The target is an HPr-rel-A system PqqD family peptide chaperone from Burkholderiales, possibly a single domain of it: MNRWQLTPGHDLRLRFWGESCVLHHRASNETHRLAAGAGQLLEHLRDAGPQTSEQLAAQFDDLAPHEAEALLEQLRPLLLVERCP

The starting binder is a nanobody, numbered sequentially along its chain: EVQLQESGGGLVQAGGSLRLSCAASGRTSSIALIGWFRQAPGKEREFVAEIGWRGGDTYYADSVKGRFTISRDNAKNTVYLQMNSLKPEDTAVYYCAAMGSFGPSYTYWGQGTQVTVSS

Predicted structure:
């Protein structure tokens, strides 16, 4: 199965601010400003563990599996998420 | 799809004011954040200000804090940038941009409007 997970060492610090989310990725020592929905998706991965794009899409209104896959691919270069081995 | 249309740019003397407008159309329910970037000749595009599409929370670059104010009119699907105490270094093409509800980045962009501040 094509599952996604937070990059190992996922000590993410998330702060929600209206429609935005600020996160600090401890492993990379980088700070990112995202839409709140992206932060909520990362929070779900932190809490639930590895998930497929279909499982993630089921958790959020107005998010199709292919949209979830596309969003995760955008997060992968930021070292926030990865595909499971 | 989201379309963004800027207006209000122009030539103004240092110390003056301008108000930029950004009208959003299309699938605007998918917007979470909307804001302004600027790009001076030979420089990288830089963040100026942003506002939540539904909420009122704002965020400003340090270089414009206290001089620029971002606001929105929900009835008109329009966001404004009030620029006061303008300086020659504020000269740039100003772009409206929007981030979708799950976006990790700004993906919708306007065509840009020129702001020129003369000394």
């Amino acid at each position: 199965m094509n599952r996604w997970q937070l990059t190992p060492g996922h000590d993410l610090r998330l702060r929600f601010w209206g429609e935005s989310c600020v996160l600090h990725h401890r492993a990379s020592n980088e700070t990112h400003r995202l839409a709140a929905g992206a932060g909520q998706l990362l929070e779900h991965l932190r809490d639930a563990g590895p998930q497929t794009s279909e499982q993630l899409a089921a958790q959020f209104d107005d998010l199709a599996p292919h949209e979830a896959e596309a969003l995760l691919e955008q997060l992968r270069p930021l070292l926030l998420v990865e595909r499971c081995p | 799809e989201v379309q963004l249309q800027e207006s209000g740019g122009g030539l103004v003397q240092a110390g003056g004011s301008l108000r930029l407008s950004c009208a959003a159309s299309g699938r605007t329910s998918s917007i979470a954040l909307i804001g302004w970037f600027r790009q001076a000749p030979g420089k990288e595009r830089e963040f100026v200000a942003e506002i939540g599409w539904r909420g009122g929370d704002t965020y400003y670059a340090d270089s414009v804090k206290g001089r620029f104010t971002i606001s929105r009119d929900n009835a008109k699907n329009t966001v404004y940038l009030q620029m006061n105490s303008l300086k020659p270094e504020d000269t740039a093409v100003y772009y409206c941009a929007a981030m979708g509800s799950f976006g990790p980045s700004y993906t919708y962009w306007g065509q840009g409007t020129q702001v020129t501040v003369s000394s």

On the target, the site spans an edge from W17 to S20, a strand from R33 to A35, and a largely hydrophobic patch around G37, F60, L63, L71 and L75, bordered by acidic D62 and E67. The nanobody's CDR2 faces the edge, while CDR3 follows the strand into the patch. Each candidate is made from the best design so far, called the working design, and compared with it. All structures and binding effects here are computed, not measured, and may be mistaken.

## Candidate 1: positions 100 and 103

Problem: Would G100->D with G103->A hurt the binder's grip?

Solution: No, predicted binding holds steady. In CDR3, position 100 still only grazes the target's A35, and position 103 keeps its backbone hydrogen bond to that residue. Neither new side chain adds a contact, and neither is kept.

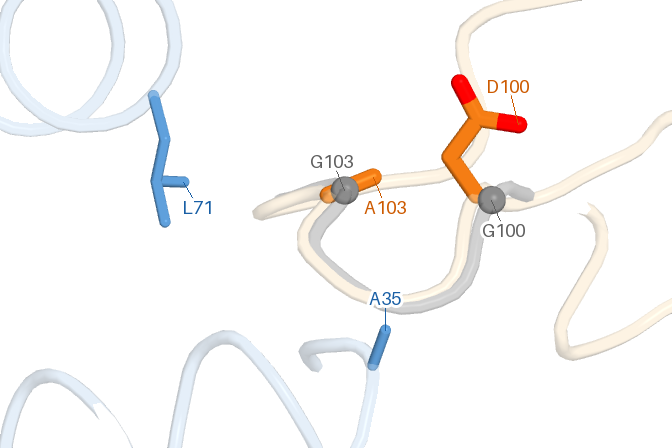
G100->D and G103->A near the target's A35 and L71, with old side chains gray, new ones orange and target residues blue. Only one of the repeated predictions is pictured each time, with dashes for its possible hydrogen bonds; the text goes by what most predictions agree on, which may be fewer bonds.

## Candidate 2: position 53

Problem: What is the expected binding outcome of W53->M?

Solution: Probably unchanged binding. This CDR2 position loses its backbone hydrogen bond to the target's E19, while the binder's D57 settles against the target's G18. The tryptophan ring seems dispensable, but with no gain, W53 stays.

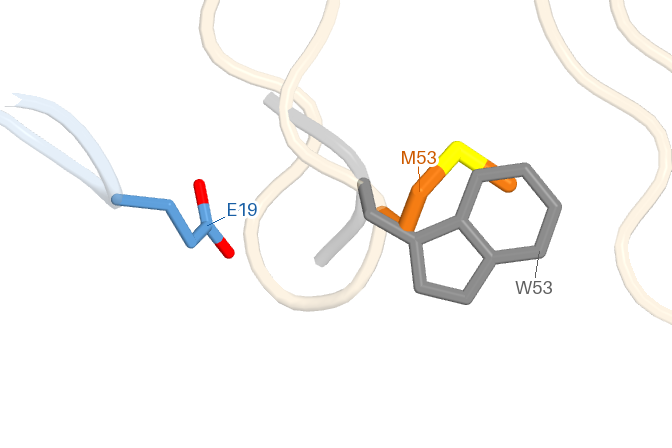
W53->M beside the target's E19.

## Candidate 3: positions 55 and 99

Problem: Is predicted binding tighter, looser or the same with G55->E and M99->D?

Solution: Much looser, with no reliable placement of the binder. G55 in CDR2 had hydrogen-bonded through its backbone to the target's E19, and M99 in CDR3 lay against the target's L34 and A35. An acid could be unwelcome at either spot, one acidic and one nonpolar. Both are dropped.

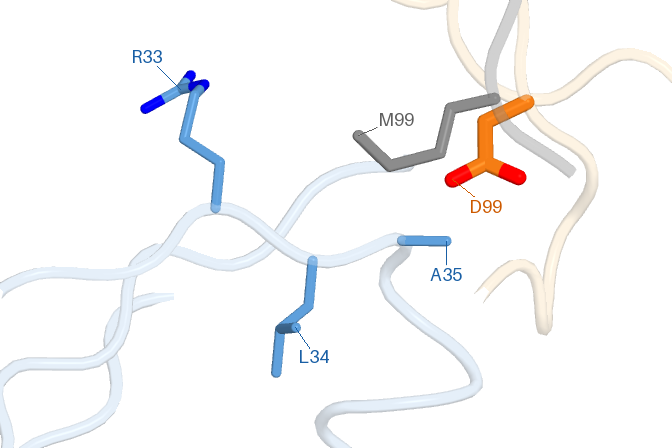
M99->D near the target's R33, L34 and A35.

## Candidate 4: position 99

Problem: Would M99->L weaken the binder's hold?

Solution: Yes, predicted binding weakens. Leucine keeps the target's A35 but misses L34. Elsewhere, the binder's R54 gains a salt bridge to the target's E19 as the binder's L33 loses touch with it. Unbranched methionine may fit the strand better, and it stays.

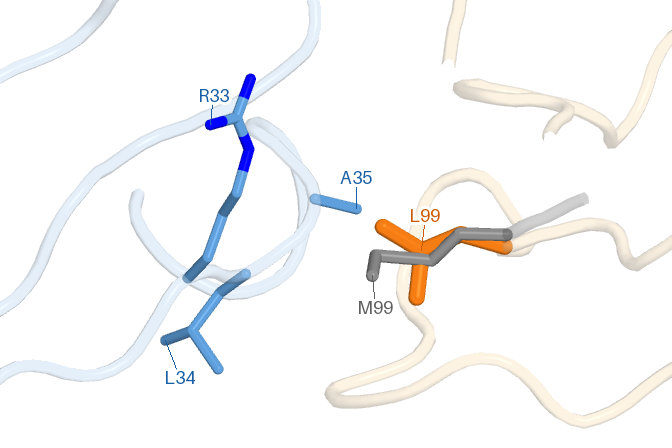
M99->L near the target's R33, L34 and A35.

## Candidate 5: position 103

Problem: What should G103->H do to binding?

Solution: Probably improve it. The backbone bond to the target's A35 persists, and the binder's S101 gains one to the target's A38. Histidine may settle the loop in a way that alanine, paired with D100, does not. H103 joins the working design.

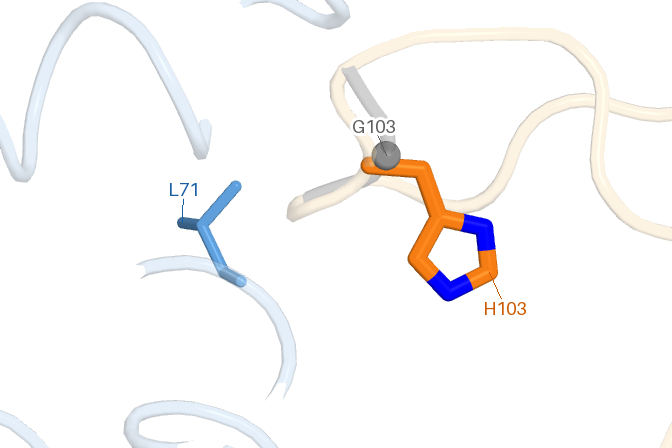
G103->H near the target's L71.

## Candidate 6: position 29

Problem: What is the predicted verdict on S29->H: tighter, looser or the same?

Solution: The same. Serine and histidine at this CDR1 position both just brush the target's D62, so the ring appears to add nothing. S29 remains.

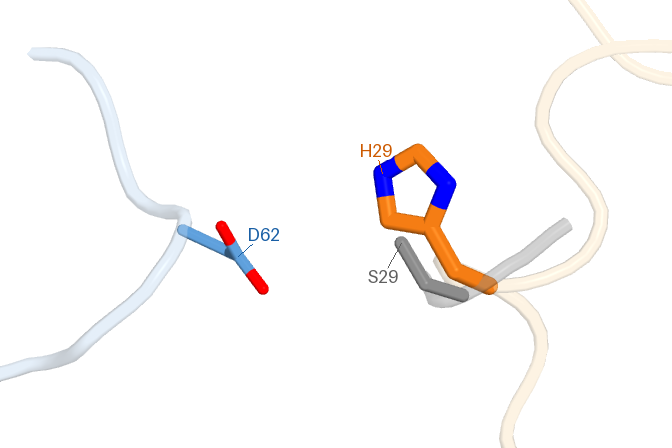
S29->H beside the target's D62.

## Candidate 7: position 33

Problem: Would L33->R hurt the binder's grip?

Solution: Yes, predicted binding falls sharply, and the complex becomes uncertain. This CDR1 leucine had rested against the target's E19 and S20. Arginine might seem a partner for E19, but it is long, and the target's own R33 is nearby. Leucine stays.

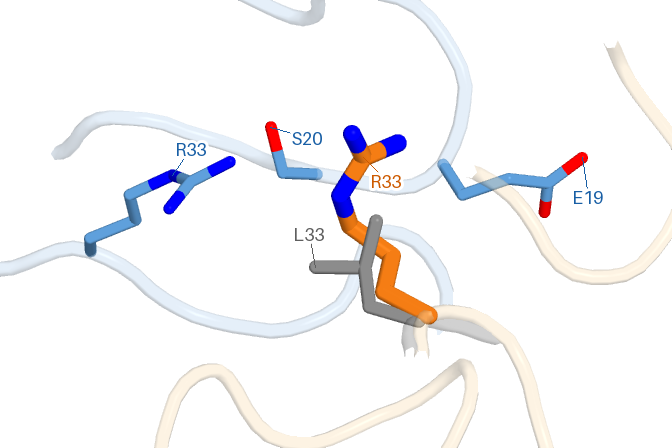
L33->R laid onto the working design's pose, with the target's E19, S20 and R33.

## Candidate 8: positions 33 and 59

Problem: What is the expected outcome of L33->D with Y59->N?

Solution: Probably far weaker binding, again without a dependable pose. Y59 in CDR2 had only skimmed the target's W17 and R33. The binder's position 33 may dislike charge of either sign, though N59 could share the blame. Neither is kept.

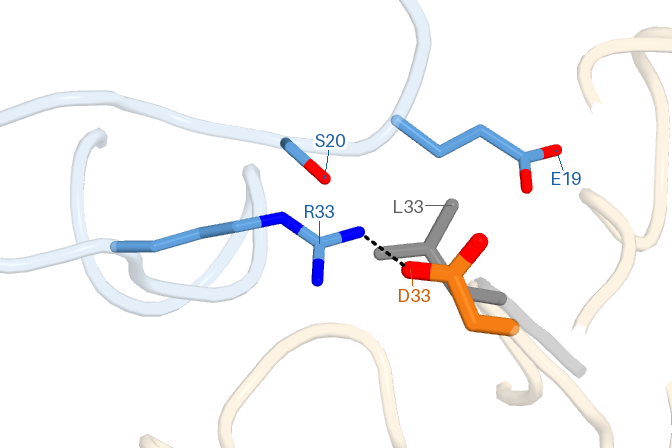
L33->D near the target's E19, S20 and R33.

## Candidate 9: position 52

Problem: Does G52->Q make predicted binding tighter, looser or the same?

Solution: Much tighter. This CDR2 glycine hardly reached the target's E19, whereas glutamine hydrogen-bonds to the backbone of the target's W17 and lies against G18. The binder's R54 also gains a salt bridge to E19, though its L33 and M99 each lose a contact. A neutral amide seems well suited to this exposed backbone, and Q52 is carried forward.

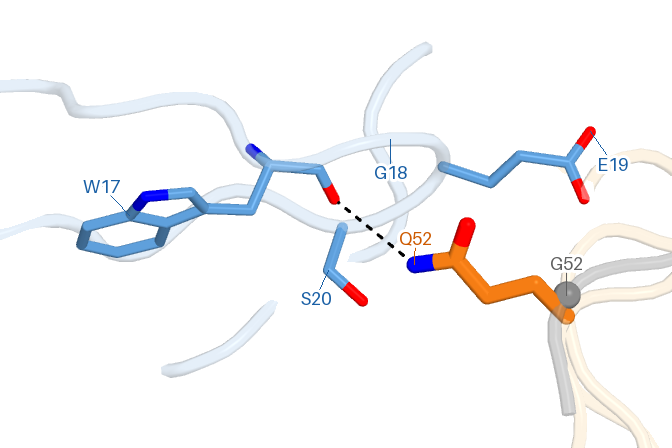
G52->Q with the target's W17, G18, E19 and S20.

## Candidate 10: position 102

Problem: Would F102->L loosen the binder's hold?

Solution: Yes, greatly, and the prediction finds no trustworthy pose. The CDR3 phenylalanine had nestled against the target's G37, F60 and L63. Leucine is also hydrophobic but may lack the broad, flat surface needed. F102 stays.

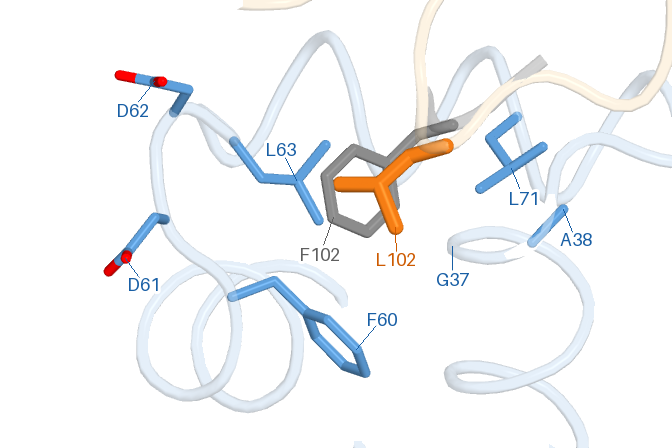
F102->L among the target's G37, F60, L63 and L71.

## Candidate 11: position 102

Problem: What binding outcome is expected from F102->M?

Solution: Probably a steep decline. Methionine keeps the target's G37, F60 and L63 and adds L41 and L71, but the binder's R27 loses its salt bridge to the target's D62. A flexible chain apparently cannot replace the rigid ring, even with a wider reach. It is dropped.

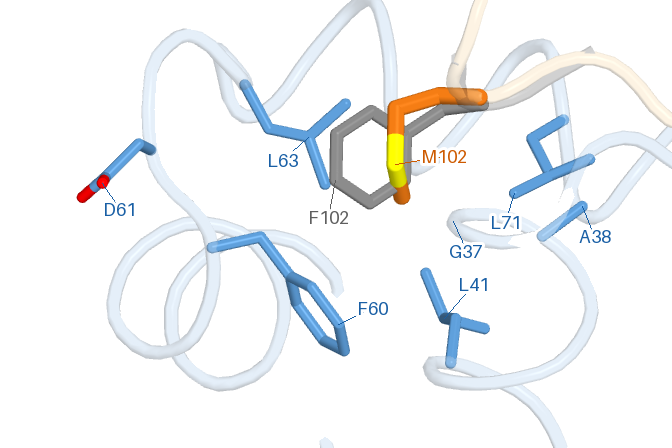
F102->M among the target's G37, L41, F60, L63 and L71.

## Candidate 12: position 27

Problem: Is the predicted verdict on R27->K tighter, looser or the same?

Solution: Looser. This CDR1 arginine forms salt bridges with the target's D62 and E67 and hydrogen-bonds to the D62 backbone. Lysine merely grazes D62. Arginine's forked tip probably serves several partners in a way that charge alone cannot, so R27 stays.

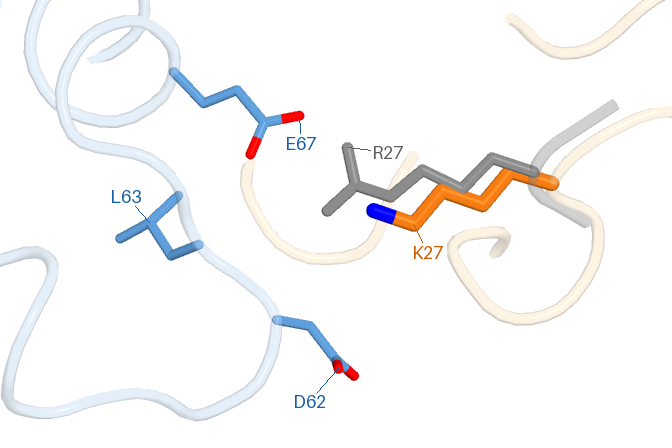
R27->K near the target's D62, L63 and E67.

## Candidate 13: position 31

Problem: Would I31->Y hurt the binder's grip?

Solution: Yes, predicted binding is far weaker. Isoleucine only skims the target's E19, and tyrosine makes no lasting contact. The binder's R27 loses its bonds to the target's D62, and its W53 loses a backbone bond to E19. The bulky ring may disturb CDR1 and its neighbors. I31 remains.

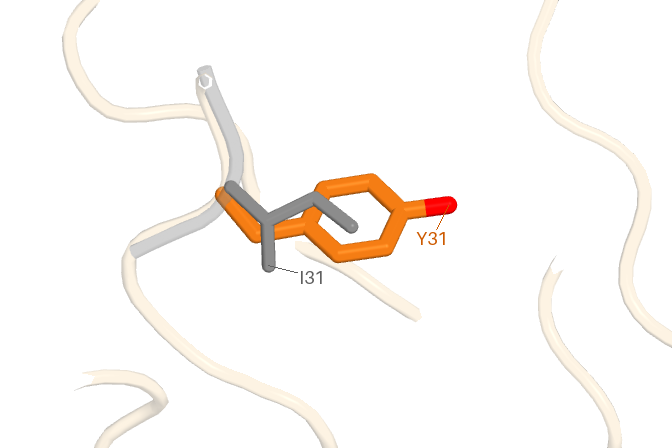
I31->Y, with no target residue close enough to be drawn.

## Candidate 14: positions 100 and 102

Problem: What is the expected outcome of G100->I with F102->Y?

Solution: Probably much diminished binding. Position 100 still just brushes the target's A35. Tyrosine keeps the ring's contacts and hydrogen-bonds to the backbone of the target's D61, but the binder's S101 loses its backbone bonds to the target's G37 and A38. Either substitution might shift the loop, and neither is kept.

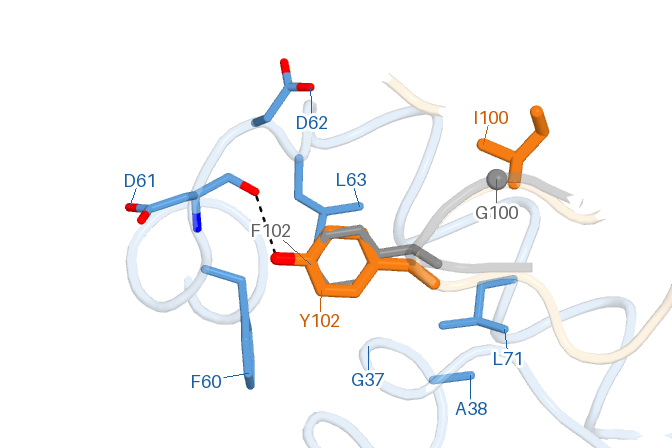
G100->I and F102->Y near the target's G37, A38, F60, D61 and L63.

## Candidate 15: positions 101 and 104

Problem: With S101->K and P104->L, is predicted binding tighter, looser or the same?

Solution: Tighter. In CDR3, lysine keeps the backbone bonds to the target's G37 and A38 and adds a salt bridge to D62. Leucine extends proline's contacts with the target's L71 and Q74 to L34 and L75. Either the charge pairing or the wider hydrophobic cover could be responsible, and both are carried forward.

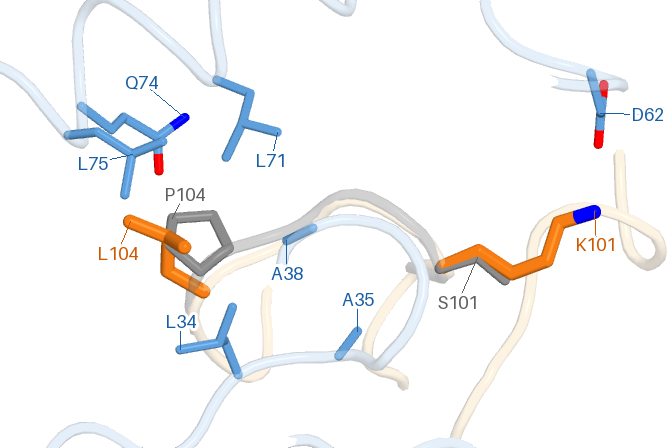
S101->K and P104->L with the target's L34, D62, L71, Q74 and L75.

## Candidate 16: positions 50 and 102

Problem: Would E50->A with F102->Y weaken the binder's hold?

Solution: Yes, predicted binding drops heavily. Alanine removes the CDR2 salt bridge to the target's R33. Tyrosine again bonds to the backbone of the target's D61, while the binder's S29 loses a hydrogen bond to D62. New contacts from the binder's G55 and Y59 do not compensate. Tyrosine is suspect, but is never tested alone. Both are dropped.

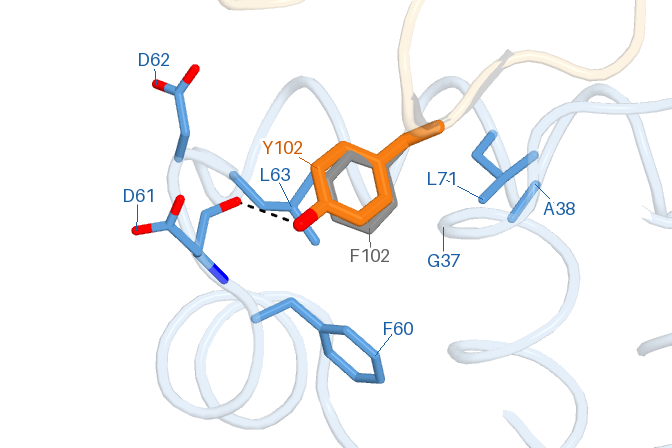
F102->Y among the target's G37, F60, D61, D62 and L63.

## What this target wants

The best design carries G52->Q, S101->K, G103->H and P104->L, and is predicted to bind far better than the start, with a confidently modelled interface: EVQLQESGGGLVQAGGSLRLSCAASGRTSSIALIGWFRQAPGKEREFVAEIQWRGGDTYYADSVKGRFTISRDNAKNTVYLQMNSLKPEDTAVYYCAAMGKFHLSYTYWGQGTQVTVSS

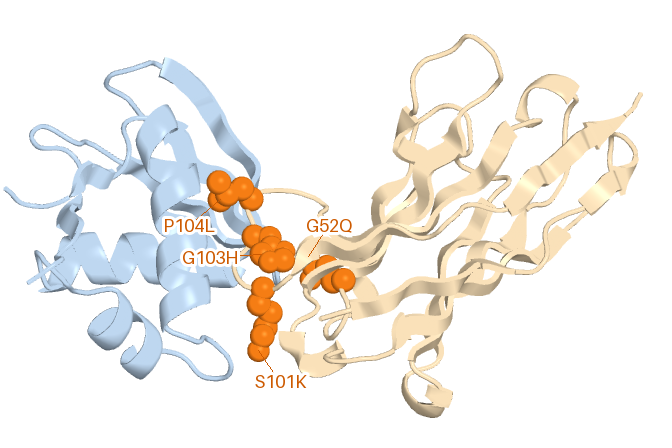
The final complex, with the target pale blue, the binder pale orange and side chains that differ from the start as orange spheres.

The predictions favor a CDR3 that bonds through its backbone to the target's A35, G37 and A38, with histidine at 103, methionine at 99 and phenylalanine at 102 against the target's F60 and L63. As a pair, lysine at 101 and leucine at 104 suit the target's acidic D62 and its leucine-rich surface.

Around that core, they favor glutamine at 52 for the backbone of the target's W17 and E19, and arginine at 27 for the target's D62 and E67. The binder's R54 and E50 offer opposite charges to the target's E19 and R33, though neither is tested alone.

They disfavor leucine or methionine at 102, leucine at 99, lysine at 27, tyrosine at 31 and arginine at the binder's 33. Tyrosine at 102 and aspartate at 33 or 99 also look risky, on the evidence of paired substitutions only.